An arginine on a loop of this bacterial lipocalin sits among acidic side chains of the starting minibinder, near a cluster of the target's aromatic rings. All structures and outcomes here come from computer prediction and may not reflect real binding.

Target: MRLLTTCAGLALAALAGCASPPRGVEPVSGFQADRYLGTWYEIARLDHRFERGLSNVTAEYTLLEDGRLRVINRGYDERRGRWREIGGVARFMGPRDVASLKVTFFWPFRGAYHVIALDREGYDYAMVTSSSRDYLWILARRPHLDPAVLEGLLAKACQWGFRTDDLIFVEHGGAGG

Starting binder: DEDERVDILSLVRVVAAFLDELGVDIDDEEFNEFVLEKNGDKETISYSDFRKYLEEFLKMKEEEAAQ

Here is the predicted structure of the unmutated complex.
């Protein structure tokens, strides 16, 4: 009762304060945002309601003049046979060379975004978490990832305590394209 | 720039996931249908209208729980 109505604005603001990565996991440093721009394919995820049932999931990042990133997330809703899209804005929580960002989809709904593993030479793959180990994404520039690279990322995620057995590996192609 | 081109179900999914983190479980289908009805059955909505209907939905659920 009181939480649903009275706390909607306050509770949403309070969630913005829980922005740190999970203990024992650190965002990458030396981050070059310009190299992170463009389209990323979601290779794997720990599933949550905002992506449940989606295939062909992508994220597109573009740089805004004020240094924030425009975020466009797309996925194919297999159950309904339709594409879904949502936009948001990400800003760095601290220095721009540390990959910790806060993504706002629409005020006041926002979440933490921490790149915790990254292809430092080619920016061809990344692993991302939020503020708890319930969140994990593996992203790549192509809709597939070299099995050896994937195995290495999974080993890191497992070592860091993520529930890798629960990962959903995203389908790319088919009806969504 | 929060115009009327935002997909209702995508917004519903964000809200549901967010409320899950607060320990508040809402029915996605019920919420989606509520917003669609308020929005004249249009599947896209402005952020301001969506926020208004979200507040109305939560108030309705709070009143139901108080009985």
């Amino acid at each position: 009762m009181r939480l649903l109505t009275t706390c909607a604005g306050l509770a949403l603001a309070a969630l913005a304060g829980c922005a740190s990565p999970p203990r024992g996991v650190e965002p990458v440093s030396g981050f070059q945002a310009d190299r992170y721009l463009g389209t990323w394919y979601e290779i794997a995820r720990l599933d949550h309601r905002f992506e449940r049932g989606l295939s062909n999931v992508t994220a597109e990042y573009t740089l805004l003049e004020d240094g924030r990133l425009r975020v466009i997330n797309r996925g194919y809703d297999e159950r309904r046979g339709r594409w879904r899209e949502i936009g948001g804005v990400a800003r760095f929580m601290g220095p721009r060379d540390v990959a910790s960002l806060k993504v706002t989809f629409f005020w006041p709904f926002r979440g933490a975004y921490h790149v915790i593993a990254l292809d430092r030479e080619g920016y061809d793959y990344a692993m991302v978490t939020s503020s708890s180990r319930d969140y994990l994404w593996i992203l790549a520039r192509r809709p597939h990832l070299d099995p050896a690279v994937l195995e290495g990322l999974l080993a890191k995620a497992c070592q860091w305590g993520f529930r890798t057995d629960d990962l959903i590996f995203v389908e790319h192609g088919g009806a969504g394209g | 720039d929060e115009d009327e081109r935002v997909d209702i179900l995508s917004l519903v999914r964000v809200v549901a996931a967010f409320l899950d983190e607060l320990g508040v479980d809402i029915d996605d289908e019920e919420f989606n249908e509520f917003v669609l009805e308020k929005n004249g059955d249009k599947e896209t909505i402005s952020y301001s209208d969506f926020r208004k209907y979200l507040e109305e939905f939560l108030k309705m659920k709070e009143e139901e729980a108080a009985q």

That arginine is the target's Arg49. Substitutions are made in the binder, and each design is compared with the parent, the best design so far.

How does R13N/A17Q alter the interaction with the target?

Prediction: It is essentially unaltered, and the parent stays. In the binder's first helix, Asn13 gives up arginine's salt bridge to target Asp77 but hydrogen-bonds to Arg84. Gln17 adds hydrogen bonds to the target's His48, Tyr135 and Arg49 backbone. Gains and losses may cancel.

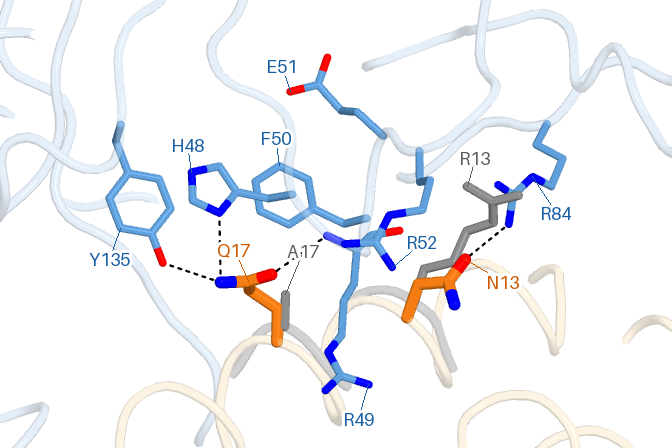
R13N/A17Q near target His48, Arg49, Arg84 and Tyr135, with old side chains gray, new ones orange and target residues blue. These views use one predicted model apiece and draw its polar contacts as dashes; a bond that most other predictions lack is treated as absent in the text.

Does L9V/K59A damage binding?

Prediction: It doesn't; binding improves, and this design becomes the parent. Val9, in the first helix, rests against target Arg80 and Arg84 as leucine did. Position 59, in the third helix, has no lasting target contact before or after. Binder Arg13 newly touches target Leu54, but the contacts don't clearly explain the gain.

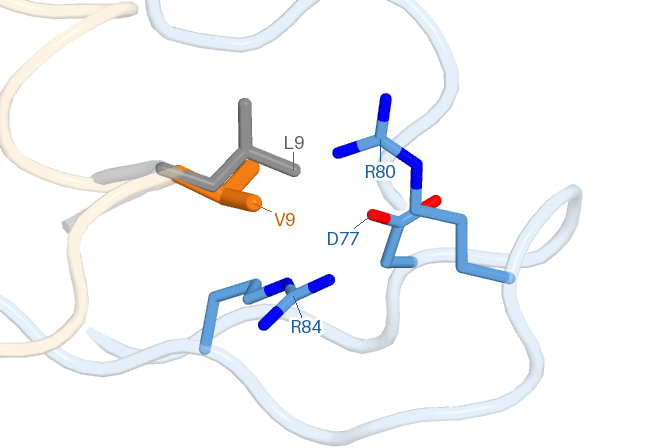
L9V beside target Asp77, Arg80 and Arg84.

Would you expect R13N/A17N to strengthen, weaken or preserve binding?

Prediction: It roughly preserves it, and the parent is kept. Asn13 still touches target Phe50 but loses the bonds to Asp77 and the Arg52 backbone. Asn17 gains hydrogen bonds to the target's Tyr135 and Arg49 backbone, perhaps another even trade.

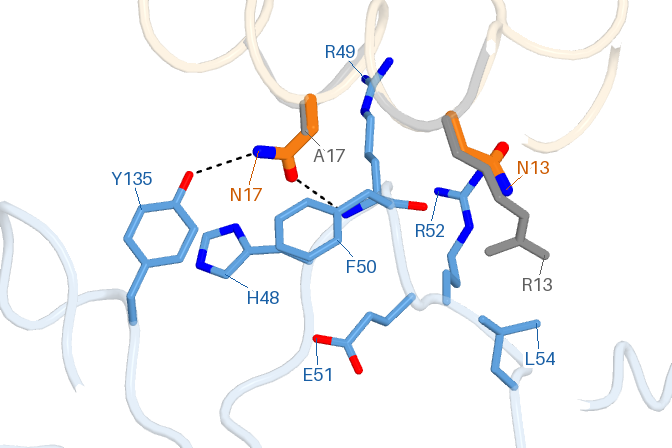
R13N/A17N near target Arg49, Phe50, Arg52 and Tyr135.

Does E29I/Y47F reduce affinity?

Prediction: Yes, sharply, and the complex cannot be modelled with confidence. In the parent, Glu29 of the second helix pairs with target Arg79 and Arg80, while Tyr47 of the third lies against target Phe106. Isoleucine cannot form salt bridges and phenylalanine lacks the hydroxyl; either change could be responsible.

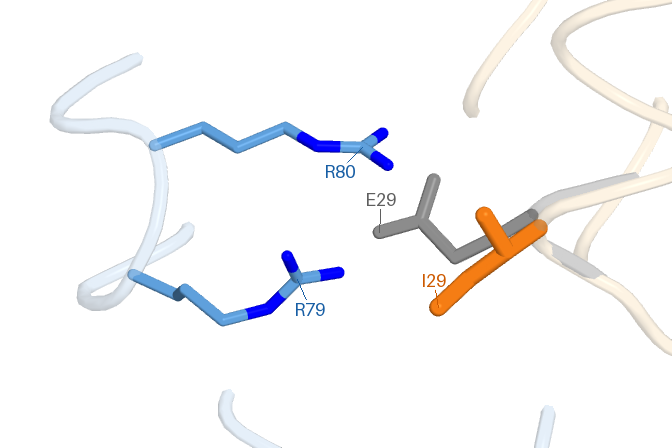
E29I laid onto the parent's pose, beside target Arg79 and Arg80.

What does F50Y do to the interaction?

Prediction: It diminishes it. The binder's Phe50, in the third helix, contacts target Phe106, and tyrosine also reaches Phe109. However, binder Arg51 loses its hydrogen bond to the target's Trp107 backbone, and binder Phe18 loses some packing. The added hydroxyl may fit poorly among nonpolar rings and displace its neighbors.

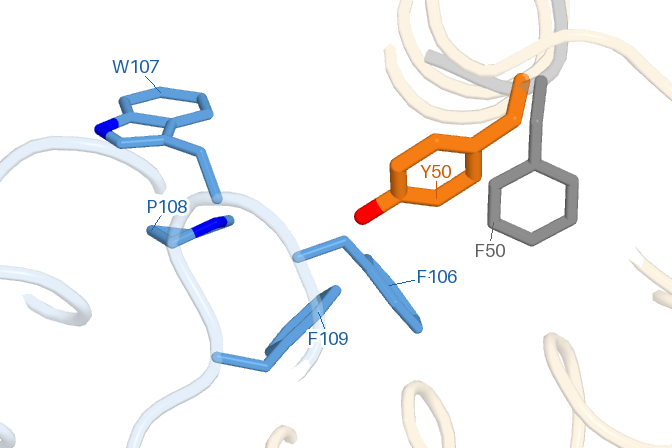
F50Y among target Phe106, Trp107 and Phe109.

Is V9A/A17L harmful to binding?

Prediction: It is; binding suffers. Ala9 keeps target Arg84 but no longer reaches Arg80. Leu17 adds contact with target Tyr135, yet its side chain cannot hydrogen-bond, and binder Asp20 loses its salt bridge to Arg49. Either lost contact might contribute.

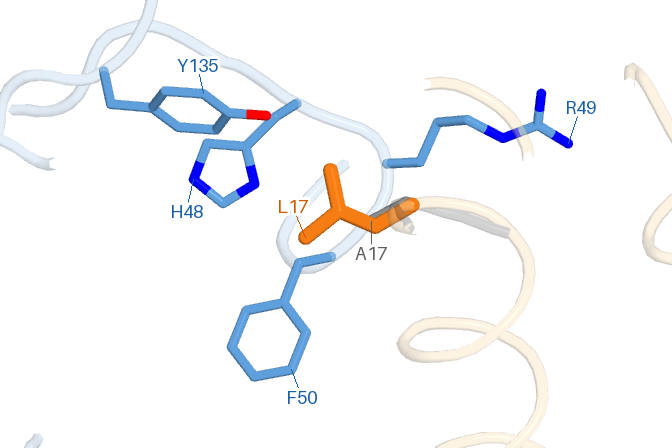
A17L near target Arg49, Phe50 and Tyr135.

What is your best estimate for A17N: stronger, weaker or unchanged binding?

Prediction: Stronger, by this estimate, making it the new parent. Alanine only touched target Phe50. Asparagine keeps that contact and hydrogen-bonds to the target's His48, Tyr135 and the backbone of Arg49 and Phe50. A short amide seems well matched to this loop's polar groups.

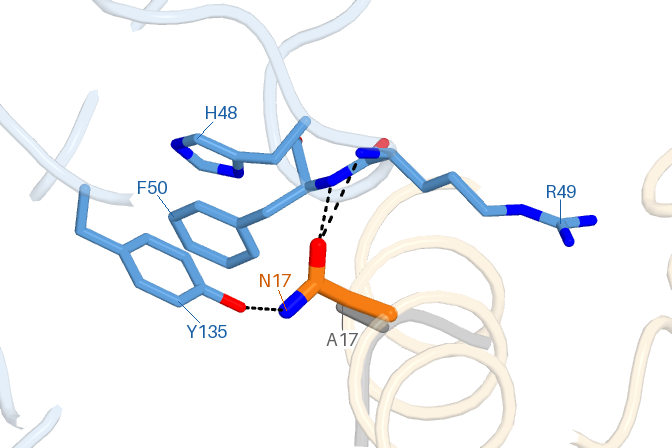
A17N among target His48, Arg49, Phe50 and Tyr135.

Does L11E/D20E lower affinity?

Prediction: Yes, greatly, with no reliable bound structure. Both positions lie in the first helix, where the parent's Leu11 meets target Phe106 and Asp20 pairs with target Arg49. Placing a charge against an aromatic face is plausibly costly, though the longer acid at 20 may also matter.

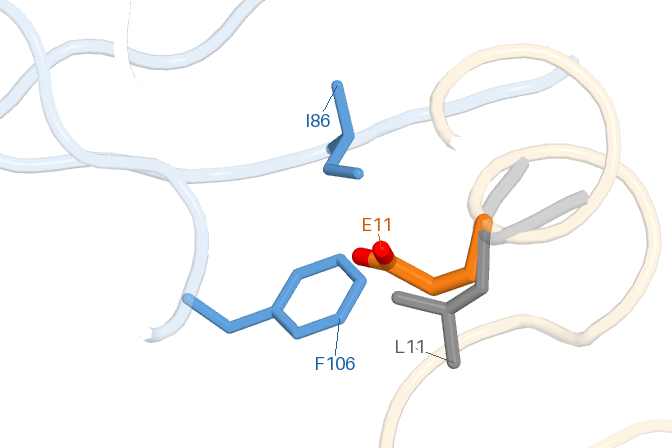
L11E laid onto the parent's pose, near target Ile86 and Phe106.

How does R13N/Y47R change the interaction?

Prediction: It is enhanced, and this design takes over as parent. Asn13 retains only its contact with target Phe50. Arg47 lies against target Phe106 as tyrosine did, and adds hydrogen bonds to the backbone of Gly87 and Phe105. Elsewhere, binder Glu4 pairs with target Arg70. Since R13N brought no gain alongside A17N earlier, Arg47 is the likelier contributor, although it is not tested alone.

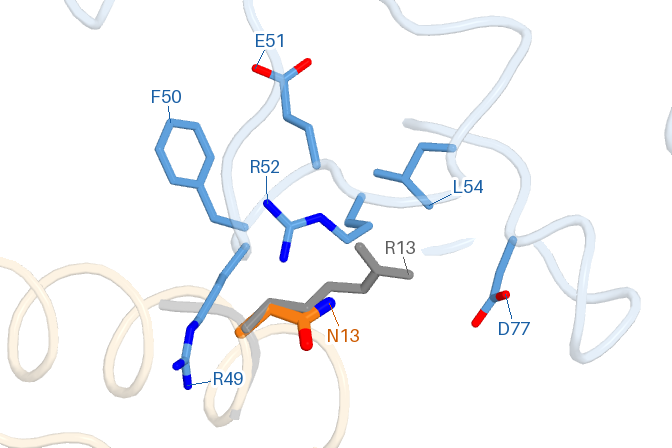
R13N near target Phe50, Arg52, Leu54 and Asp77.

Does N17V/F18L impair binding?

Prediction: It does, severely, and the binder's placement becomes uncertain. Valine cannot make Asn17's side-chain hydrogen bonds. Leucine removes the neighboring ring that covered target Phe109, Arg110 and Gly111. The two effects cannot be separated here.

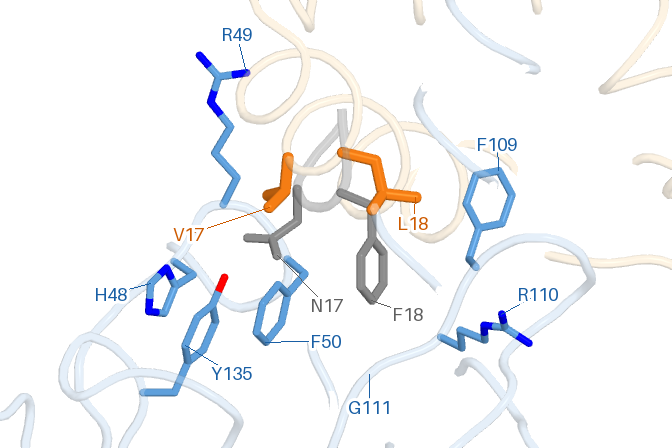
N17V/F18L near target Arg49, Phe109, Arg110, Gly111 and Tyr135.

Is N17V/L54Q likely to strengthen, weaken or preserve binding?

Prediction: It weakens it greatly. Val17 still touches target Arg49 and Phe50, but the hydrogen bonds to the Arg49 backbone and Tyr135 disappear. Binder position 54, in the third helix, only grazes the target as either residue. The lost bonds are a plausible cause, but a polar glutamine could also disturb the binder's own packing.

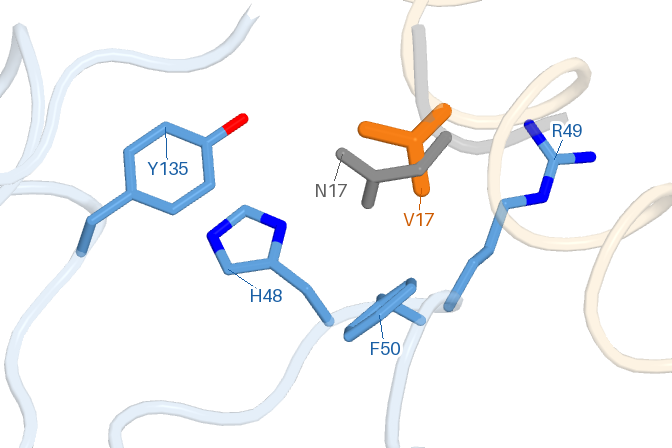
N17V beside target Arg49, Phe50 and Tyr135.

Does S10A cost the binder affinity?

Prediction: No, it leaves it about as is, and the parent stays. Serine and alanine both sit against target Ile86 from the first helix, so the hydroxyl appears dispensable.

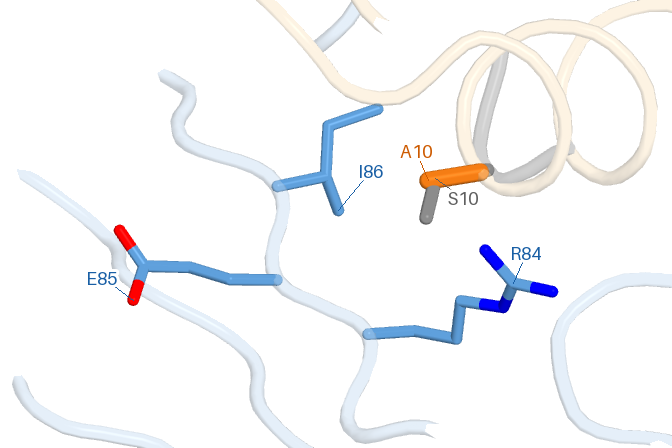
S10A beside target Arg84, Glu85 and Ile86.

What effect does V9Q/R47L have on the interaction?

Prediction: It is greatly diminished. Gln9 hydrogen-bonds to target Arg80 and still touches Arg84. Leu47 keeps contact with target Phe106 but loses both backbone hydrogen bonds, and binder Val14 shifts from target Phe105 to Phe106 and Phe109. Nonpolar contact alone may be a poor replacement for arginine's bonds.

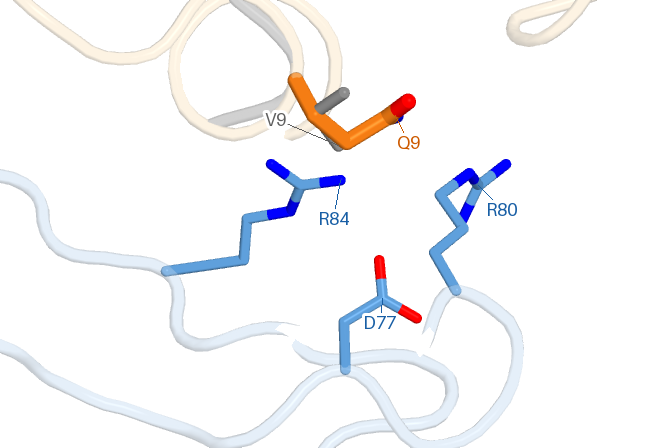
V9Q near target Asp77, Arg80 and Arg84.

Does V9Y/R47Y hurt binding?

Prediction: It does; binding suffers heavily. Tyr9 keeps valine's contacts with target Arg80 and Arg84. Restoring Tyr47 preserves packing on target Phe106 but forfeits the bonds to Gly87 and Phe105, and binder Glu4 parts from target Arg70. This again points to Arg47, though both designs that replace it also enlarge position 9.

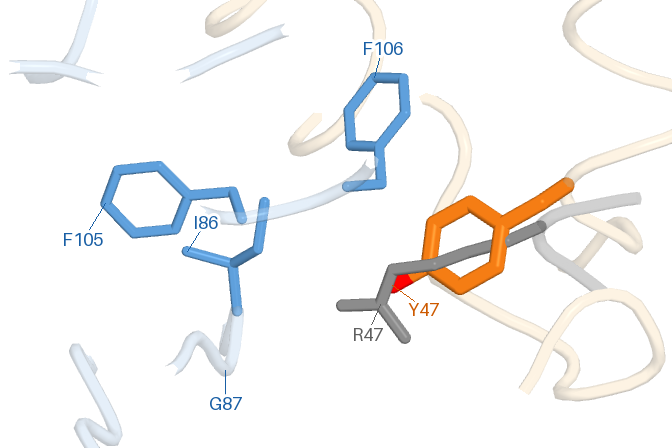
R47Y near target Ile86, Gly87, Phe105 and Phe106.

Would S10A/E62A make binding stronger, weaker or much the same?

Prediction: Much the same, so the parent is retained. Ala10 still meets target Ile86, and Ala62, in the third helix, touches target Leu4 as glutamate did. Binder Glu4 loses its salt bridge to Arg70, suggesting that this pair is not essential.

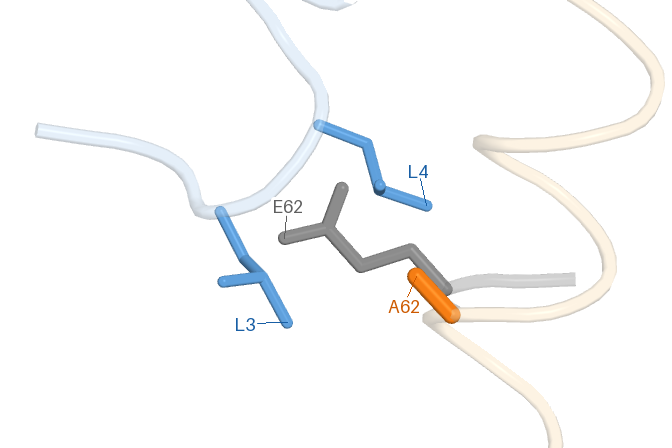
E62A beside target Leu3 and Leu4.

Does E43F/L58A reduce affinity?

Prediction: Yes, steeply, and no dependable complex emerges. Phenylalanine cannot replace the salt bridge between Glu43, on a binder loop, and target Arg82. Leu58, in the third helix, only brushes target Cys7, but shortening it might loosen the binder's fold.

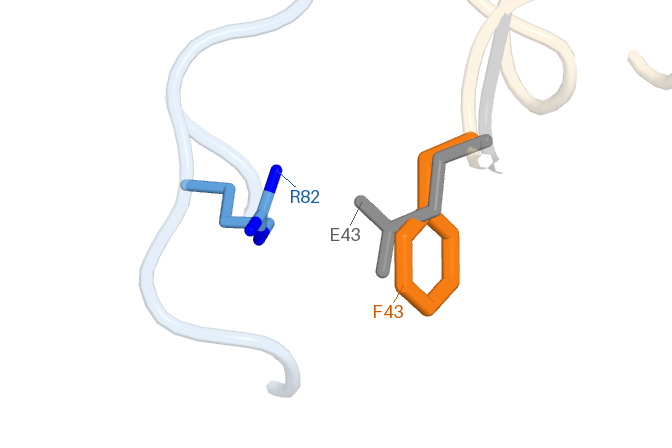
E43F laid onto the parent's pose, beside target Arg82.

The best design overall carries L9V/R13N/A17N/Y47R/K59A. It is predicted to bind far better than the starting binder, with a confidently modelled interface.

Final binder: DEDERVDIVSLVNVVANFLDELGVDIDDEEFNEFVLEKNGDKETISRSDFRKYLEEFLAMKEEEAAQ

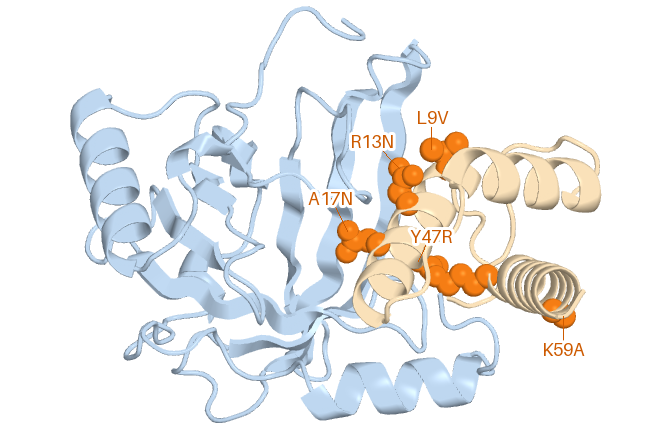
The whole final complex, with the target pale blue, the binder pale orange and side chains that differ from the start as orange spheres.

The predictions favor a binder that combines hydrogen bonds to the target's backbone with nonpolar packing on its aromatic loop. Asparagine at binder position 17 has the clearest support, bonding to target Arg49 and Tyr135. Arginine at 47 appears to do a similar job at target Gly87 and Phe105. Binder Leu11, Val15, Phe18 and Phe50 cover target Phe106 and Phe109, while binder Asp20, Asp25, Asp28, Glu29 and Glu43 pair with target Arg49, Arg79 and Arg82. Valine suits position 9, and positions 10 and 62 tolerate alanine.

The predictions disfavor tyrosine at binder position 50. On less certain evidence from paired substitutions, they also argue against leucine or valine at 17, a charge at 11, replacing Arg47, and exchanging the acids at 29 or 43 for nonpolar side chains.